The starting design was an 87-residue helical minibinder that lay with its fourth helix against a tetratricopeptide repeat protein from Nitrospirota.

Target: MRFDPALAAQDAFRESQQELGPDWETAVELERTFSSSAGTEAREAYERLLAIAHHYPNAGSFQAFCIYITWQQATEETIARHFETGLALCEAYLASHKAGDLPHTERITELRASFRTGLGLQEEDEMLIDYQSDTPKGGD

Starting binder: MKKEKFESPAEFAEAMADEIIERIRSGEIDVEEIDQDPESLLKLARAVAEDEVSPEEYEKYLDEMSGGNKFLLSKFLFKLISFLKSQ

Predicted starting complex, target first:
Amino acid sequence: MRFDPALAAQDAFRESQQELGPDWETAVELERTFSSSAGTEAREAYERLLAIAHHYPNAGSFQAFCIYITWQQATEETIARHFETGLALCEAYLASHKAGDLPHTERITELRASFRTGLGLQEEDEMLIDYQSDTPKGGD
Amino acid sequence: MKKEKFESPAEFAEAMADEIIERIRSGEIDVEEIDQDPESLLKLARAVAEDEVSPEEYEKYLDEMSGGNKFLLSKFLFKLISFLKSQ
Repeated sequence: MRFDPALAAQDAFRESQQELGPDWETAVELERTFSSSAGTEAREAYERLLAIAHHYPNAGSFQAFCIYITWQQATEETIARHFETGLALCEAYLASHKAGDLPHTERITELRASFRTGLGLQEEDEMLIDYQSDTPKGGD
Repeated sequence: MKKEKFESPAEFAEAMADEIIERIRSGEIDVEEIDQDPESLLKLARAVAEDEVSPEEYEKYLDEMSGGNKFLLSKFLFKLISFLKSQ
């Protein structure tokens, strides 16, 4: 199945209902505003969603939602803000979650690499090109 | 050809990835022979773009993408690599 960040964001938000407790109703209003508005209103809603995510570091589905919408809304003009935010969110998510427990872990690992690429950061792993004699990490 | 013009560079990057994906699904491109590093994927994109032949618009964005537009590159790579890993 092909990964679609927009559909993944919708699913992750729906999954997050039980993670936010008393902030769920606020998050619903903010998500609605974010989706239905433009300009300043959408930006402010997005920033408030991030504030909720920061307050709930163990809300894996809500964290994933914020990562996916950060990827979706980024533009060339906002790259420093959105890609830095997205990278920080990915790092926090991956540090907090046990390997393989959620379907989001694999997707967020891929997004982390993509945010780093857009920021011009080096890969932590070797290049995918196989230089068997020179650079293989696990060659011997 | 899917489009002669794109509204944005991001739209191009995603369309370029989609074209490669379509050729993999059709069997024109052998997924097992694709190296997933950025340079190999850009080389593949240029080969595919030659076939599509609306070359001025495609070449403009491919040059921009390979010439340091990291945002375009990240959008293209994410979509294509996400597909390749789902195979």

Along that helix, binder F71 and F78 rested on largely nonpolar patches of the target, K70 lay against target G118 and G120, and K75 packed against target W71 and hydrogen-bonded to its backbone. The binder's first helix passed target E76 and R2. All structures and binding changes here were computed, not measured, with each outcome reflecting how a prediction rated that mutant's interface.

The first mutant was Q36E+F78K+S82D. Binder Q36, in a loop, had no steady partner, whereas F78 touched target F3, P5, W71, E110, L111 and S114, and S82 hydrogen-bonded to target E110. The combination was predicted to impair binding. No reliable pose emerged. A charge in the nonpolar patch and an acid beside target E110 were both plausible causes.

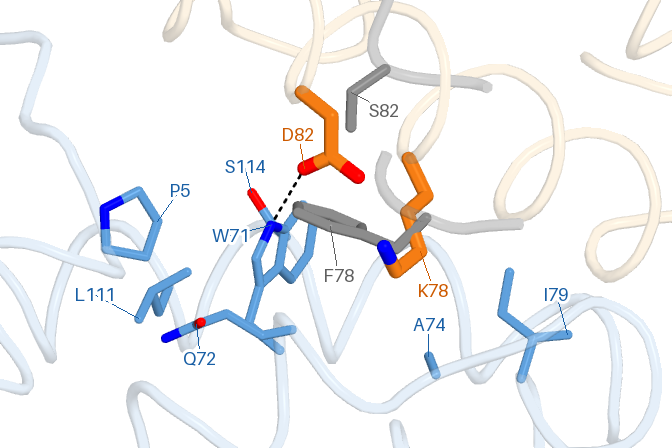
Binder F78K and S82D near target P5, W71, L111 and S114, with old side chains gray, new ones orange and target residues blue. These views use one predicted model apiece and draw its polar contacts as dashes; the discussion ignores those that don't recur across predictions.

In D18N+F71L+S86M, the swaps fell on binder D18, which formed a salt bridge with target R2; F71, which nestled among target A74, T75, E76, I79 and F83; and S86, which grazed target M1 and R2. Predicted binding was impaired relative to the start. The binder could not be placed with confidence, perhaps because it had given up both a charge pair and an aromatic ring.

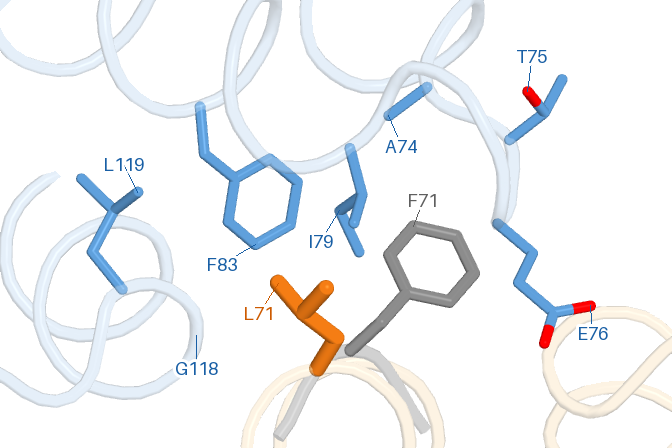
Binder F71L among target A74, T75, E76, I79 and F83.

F71L was then tried alone, replacing the ring that faced target A74, I79 and their neighbors. It too was predicted to impair binding, and the pose was uncertain. Leucine is hydrophobic but smaller and branched, so the site appeared to select for shape as well as nonpolar character.

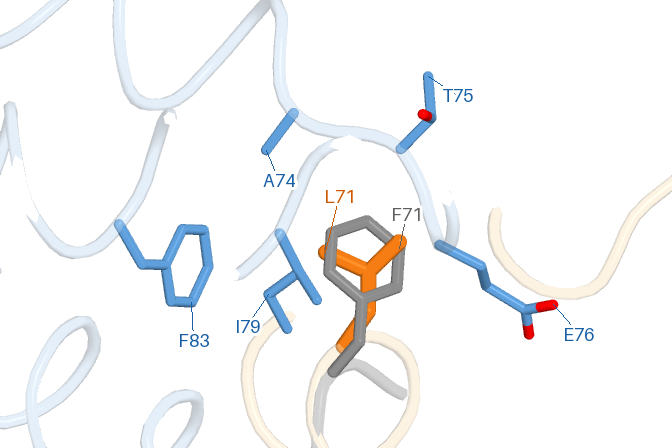
Binder F71L beside target A74 through E76, I79 and F83.

S74T added a methyl group to a fourth-helix serine that lay against target T117. The prediction was impaired binding, with no dependable placement. Threonine branches close to the backbone, which may have crowded a tight approach or suited the helix poorly.

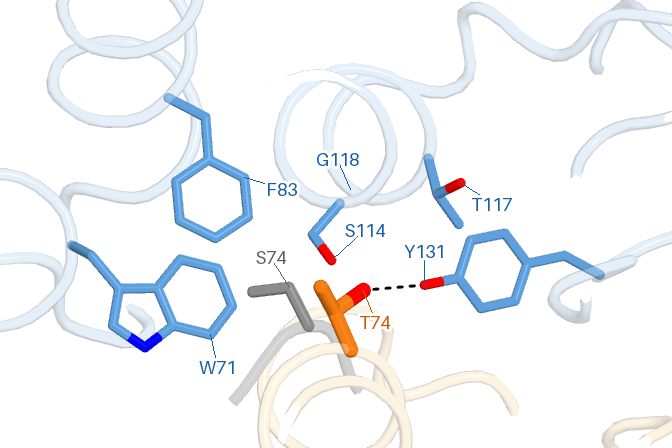
Binder S74T with target W71, F83, S114 and T117.

R25E reversed a charge on the first helix, where binder R25 stood close to the similarly positive target R2. This swap was predicted to improve binding greatly. The new E25 formed a salt bridge with target R2, so the likely explanation was that a repulsion had been removed and an attraction made possible. The mutant became the current lead.

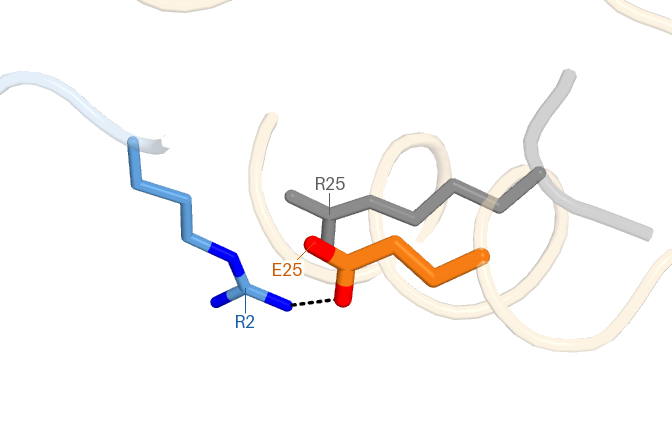
Binder R25E next to target R2.

F78Y+K85T was built on that lead. Binder F78 contacted target F3, W71, E110, L111 and S114, while K85 only brushed target E110. The pair was predicted to impair binding severely. Both new residues kept the old partners, but binder F83 lost its contact with target R2, and S86 its hydrogen bond to the backbone of target M1. The added hydroxyl may have nudged the helix end, although K85T could also have been responsible.

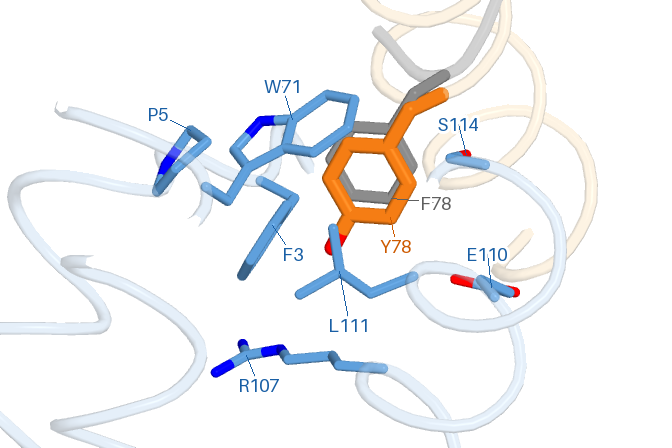
Binder F78Y among target F3, W71, E110, L111 and S114.

F71Y+F78K altered two rings together, the first facing target I79 and F83, the second target W71 and L111. A large impairment of binding was predicted, and no trustworthy complex resulted. Each swap brought a polar group to a mostly nonpolar surface, a probable cost that could not be divided between them.

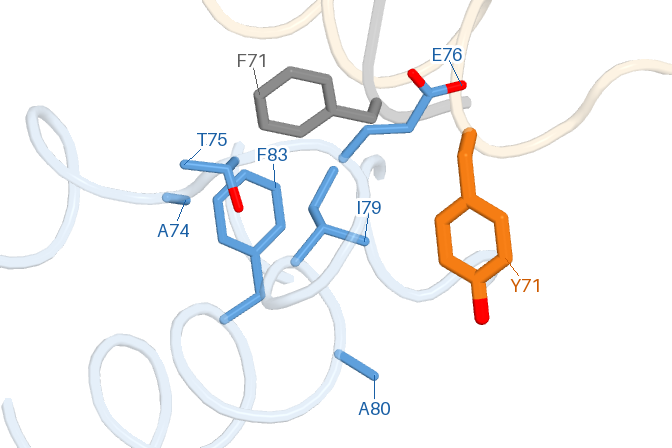
Binder F71Y with target A74, E76, I79, A80 and F83.

Q36I replaced the loop glutamine that had no lasting contact with the target. It was predicted to impair binding sharply, leaving the binder's position unresolved. The contacts did not explain this result.

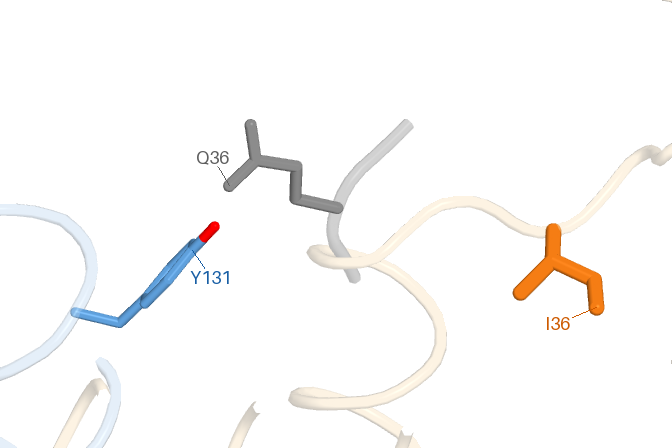
Binder Q36I near target Y131, with the mutant laid onto the earlier design's pose.

Next came F71H+S82Q+Q87N. Binder F71 occupied its site by target I79 and F83, S82 hydrogen-bonded to target E110, and the terminal Q87 skimmed target M1. Modelled binding was greatly impaired, with no clear pose. Histidine's smaller, more polar ring was one suspect, and glutamine's longer reach toward target E110 was another.

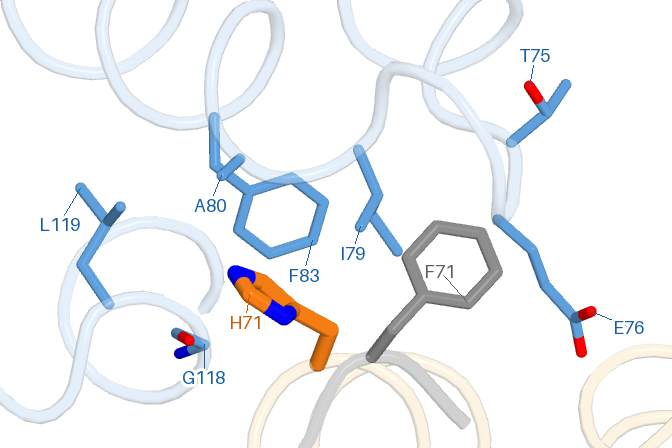
Binder F71H beside target T75, E76, I79 and F83.

S74I+S82D exchanged two binder serines, which met target T117 and E110 respectively. Together the swaps were predicted to impair binding heavily. The arrangement of the complex was uncertain, but added bulk near target T117 and like charges at target E110 offered reasonable explanations.

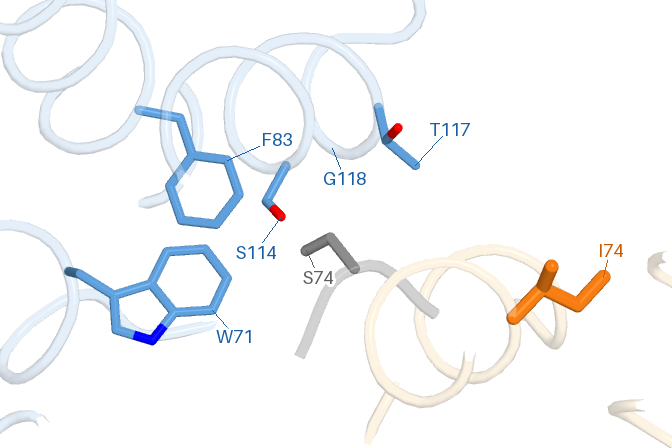
Binder S74I, overlaid on the earlier design's pose, with target W71, F83, S114 and T117.

P9N+P38W+F71K involved three helices. Binder P9 leaned on target E76, P38 had no regular partner, and F71 covered the patch around target I79. Binding was predicted to be far weaker than for the current lead, and no convincing pose was found. Burying lysine would be costly, though replacing the prolines might also have disturbed the binder's fold.

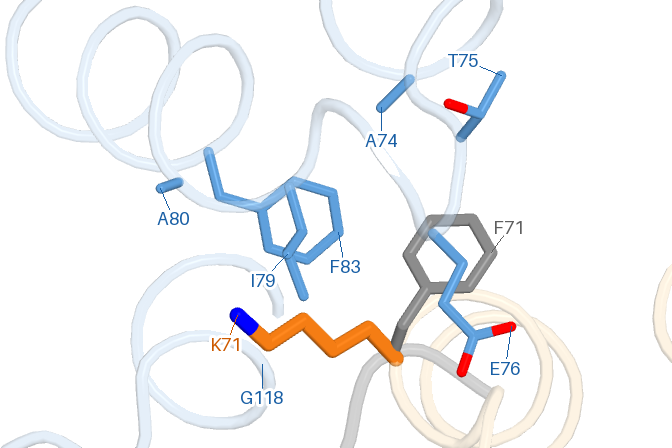
Binder F71K, overlaid on the earlier design's pose, with target A74, E76, I79 and F83.

S74I by itself changed only the serine against target T117. It was predicted to impair binding substantially. Isoleucine reached target W71, F83 and S114 as well as T117, but the binder shifted: its K70 left target G118 and G120, and its F78 left target S114. As with threonine, a larger, branched residue seemed not to fit, and here the local contacts came at the expense of others along the helix.

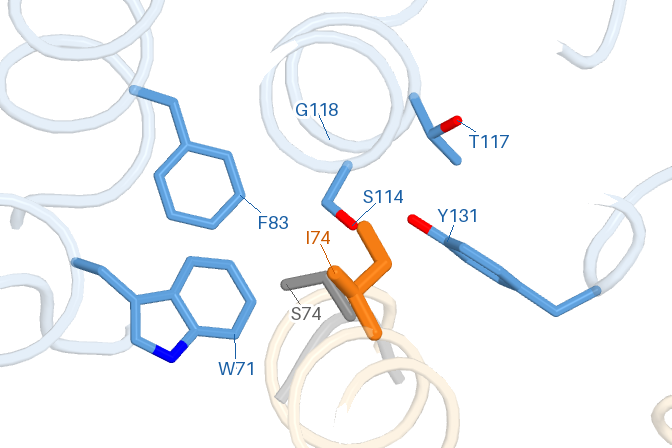
Binder S74I among target W71, F83, S114, T117 and G118.

L62F+K79V changed residues in the third and fourth helices, neither of which touched the target consistently in the current lead. This mutant was predicted to improve binding. Binder F62 still had no steady contact, but V79 and D18 now packed against target R2, and S82 gained a backbone hydrogen bond with target R107 while losing its bond to E110. Binder F83 and E25 lost their contacts with target R2, suggesting that the E25 salt bridge was dispensable once the repulsion was gone. Valine probably helped by replacing another positive charge near that arginine with a nonpolar surface, although it was not separated from L62F. Both swaps joined R25E in the current lead.

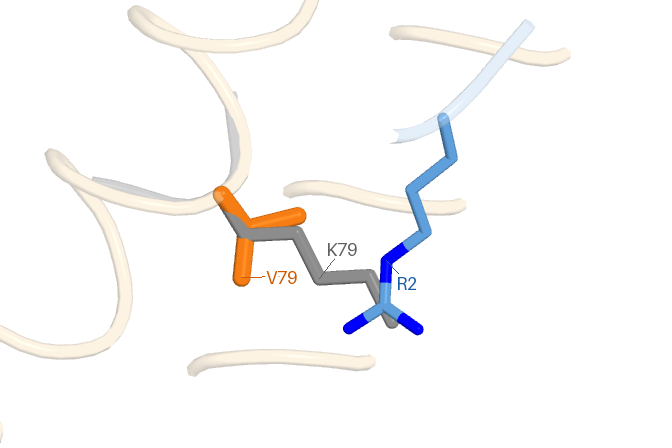
Binder K79V next to target R2.

In Q36E+Y58R+E64A, binder Q36 and the third-helix Y58 lacked steady partners, while E64, also in the third helix, lay near the similarly negative target E76. An improvement in binding was predicted. None of the new residues made lasting contact, and binder L73 drew back from target T117 while S82 lost its bond with target R107. Relief of repulsion at target E76 was the simplest reading, but no swap was isolated. All three were carried into the current lead.

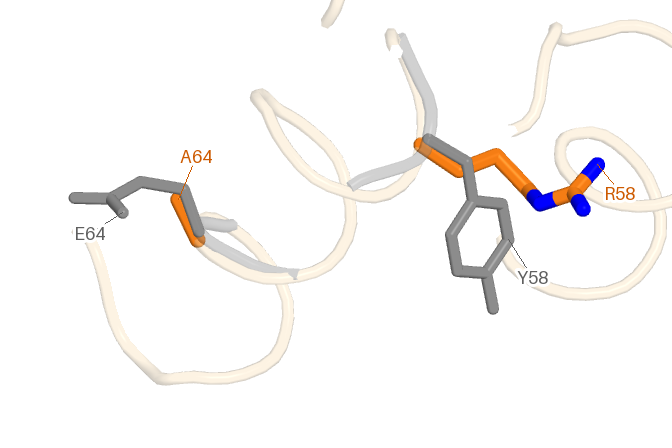
Binder E64A and Y58R, with the old binder laid onto the new pose and no target residue near enough to draw.

P38L+F71L+L73M followed. Binder P38 now rested on target Y131, L73 lightly touched the same residue, and F71 held its usual site by target I79 and F83. The set was predicted to impair binding markedly and gave no reliable pose. F71L had been unfavorable alone, making it a likely contributor, though the changes near target Y131 may have added to the loss.

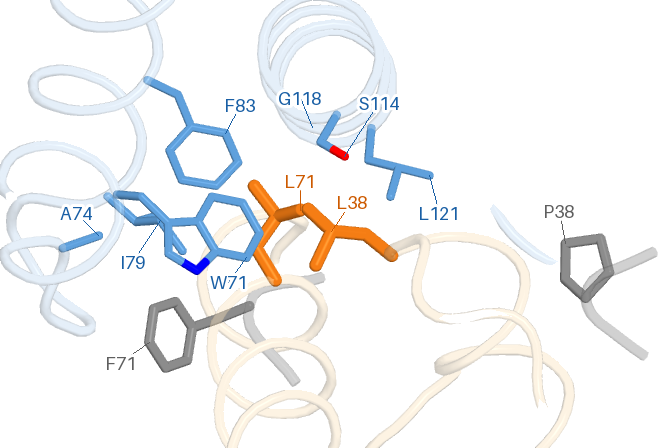
Binder F71L and P38L, with target W71, A74, I79 and F83.

N69Y+F78I+V79D replaced the loop residue N69, which hydrogen-bonded to target E76, along with F78 at target W71 and L111 and V79 at target R2. Computed binding was much impaired, and the binder's placement was doubtful. Aspartate might have paired with target R2, but any such benefit was apparently outweighed, perhaps by the loss of the ring or the hydrogen bond.

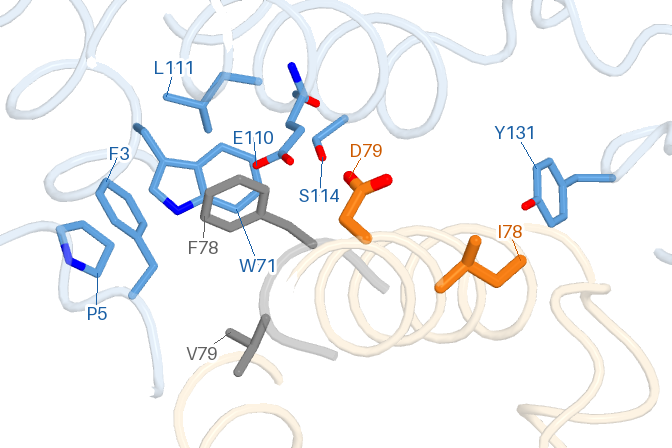
Binder F78I and V79D, overlaid on the earlier design's pose, with target F3, W71, E110 and L111.

F71H alone exchanged the ring lying against target A74, T75, E76, I79 and F83. It was predicted to impair binding strongly, with no well-defined complex. Leucine had offered hydrophobicity without a ring, and histidine offered a ring with little hydrophobicity. The site seemed to need both.

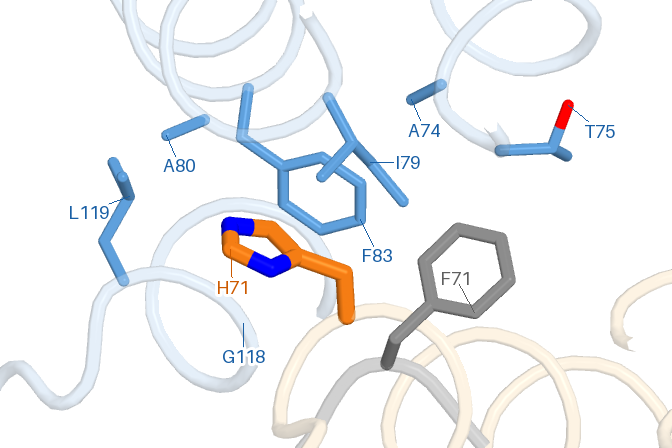
Binder F71H among target A74, T75, I79 and F83.

D18K+P38E changed binder D18, which packed against target R2 and formed a salt bridge with it, and P38, which lay on target Y131. The prediction was a severe impairment of binding. Neither new residue held a contact. Binder E22 and E25 formed salt bridges with target R2 instead, and S82 regained target E110, but V79 lost target R2 and binder F83 lost target M1. The substitute polar contacts apparently could not make up for the lost packing and an added positive charge.

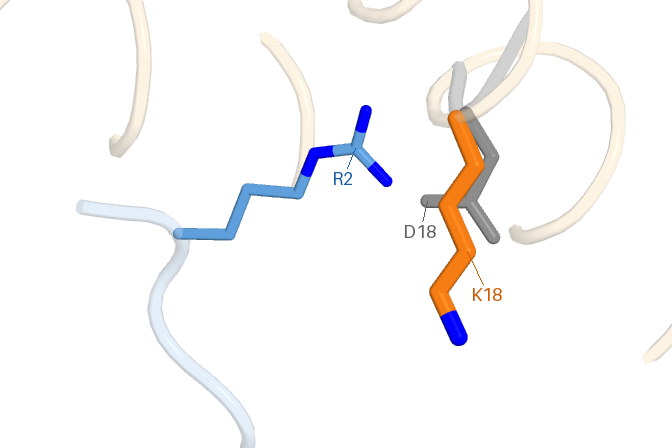
Binder D18K next to target R2.

D18K+N69E+F78K altered the binder's salt bridge to target R2, its hydrogen bond to target E76 and its ring against target W71 and L111. These swaps were predicted to impair binding greatly, and no credible pose remained. Any could have contributed, since two set like charges together and the third put a charge on a largely nonpolar patch.

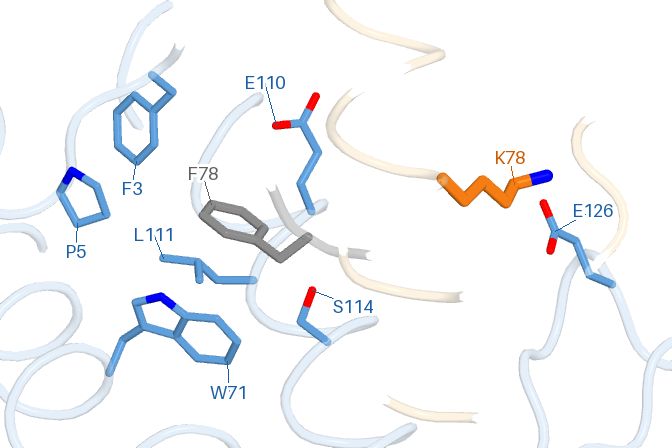
Binder F78K, overlaid on the earlier design's pose, with target F3, W71, E110, L111 and S114.

The best design overall was therefore R25E+Q36E+Y58R+L62F+E64A+K79V, which had a confidently modelled interface and was predicted to bind far better than the start.

Final binder: MKKEKFESPAEFAEAMADEIIERIESGEIDVEEIDEDPESLLKLARAVAEDEVSPEEREKYFDAMSGGNKFLLSKFLFVLISFLKSQ

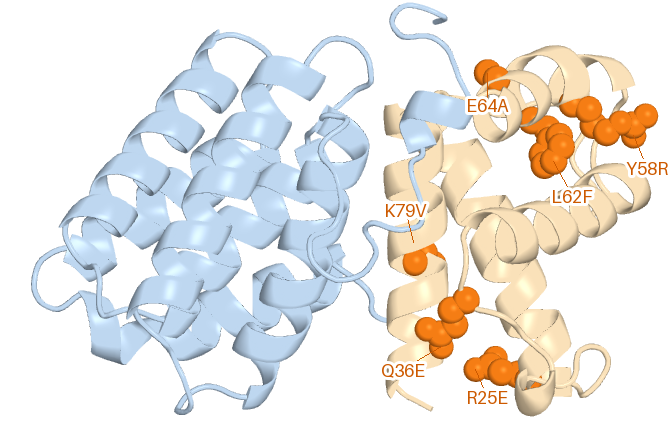
The final complex, with the target pale blue, the binder pale orange and side chains that differ from the start as orange spheres.

For this target, the predictions favored an interface carried by the binder's fourth helix, with phenylalanine at 71 against target A74, I79 and F83, and phenylalanine at 78 against target F3, W71 and L111. The evidence was firmer at 71, because 78 was only ever changed alongside other positions. Between them, they favored a small serine at 74 over larger, branched residues. The best design also kept binder N69 at target E76, K75 at target W71, and P38 and L77 on target Y131, although their individual contributions were not tested.

Around that core, the predictions favored acidic or nonpolar side chains near target R2, as at binder D18, I21, E25 and V79, and, less certainly, neutral ones near target E76, as at binder A64 and N69. They disfavored like charges at either site, polar or smaller replacements for the two phenylalanines, extra bulk at binder position 74 and, for reasons the contacts did not reveal, isoleucine at binder position 36.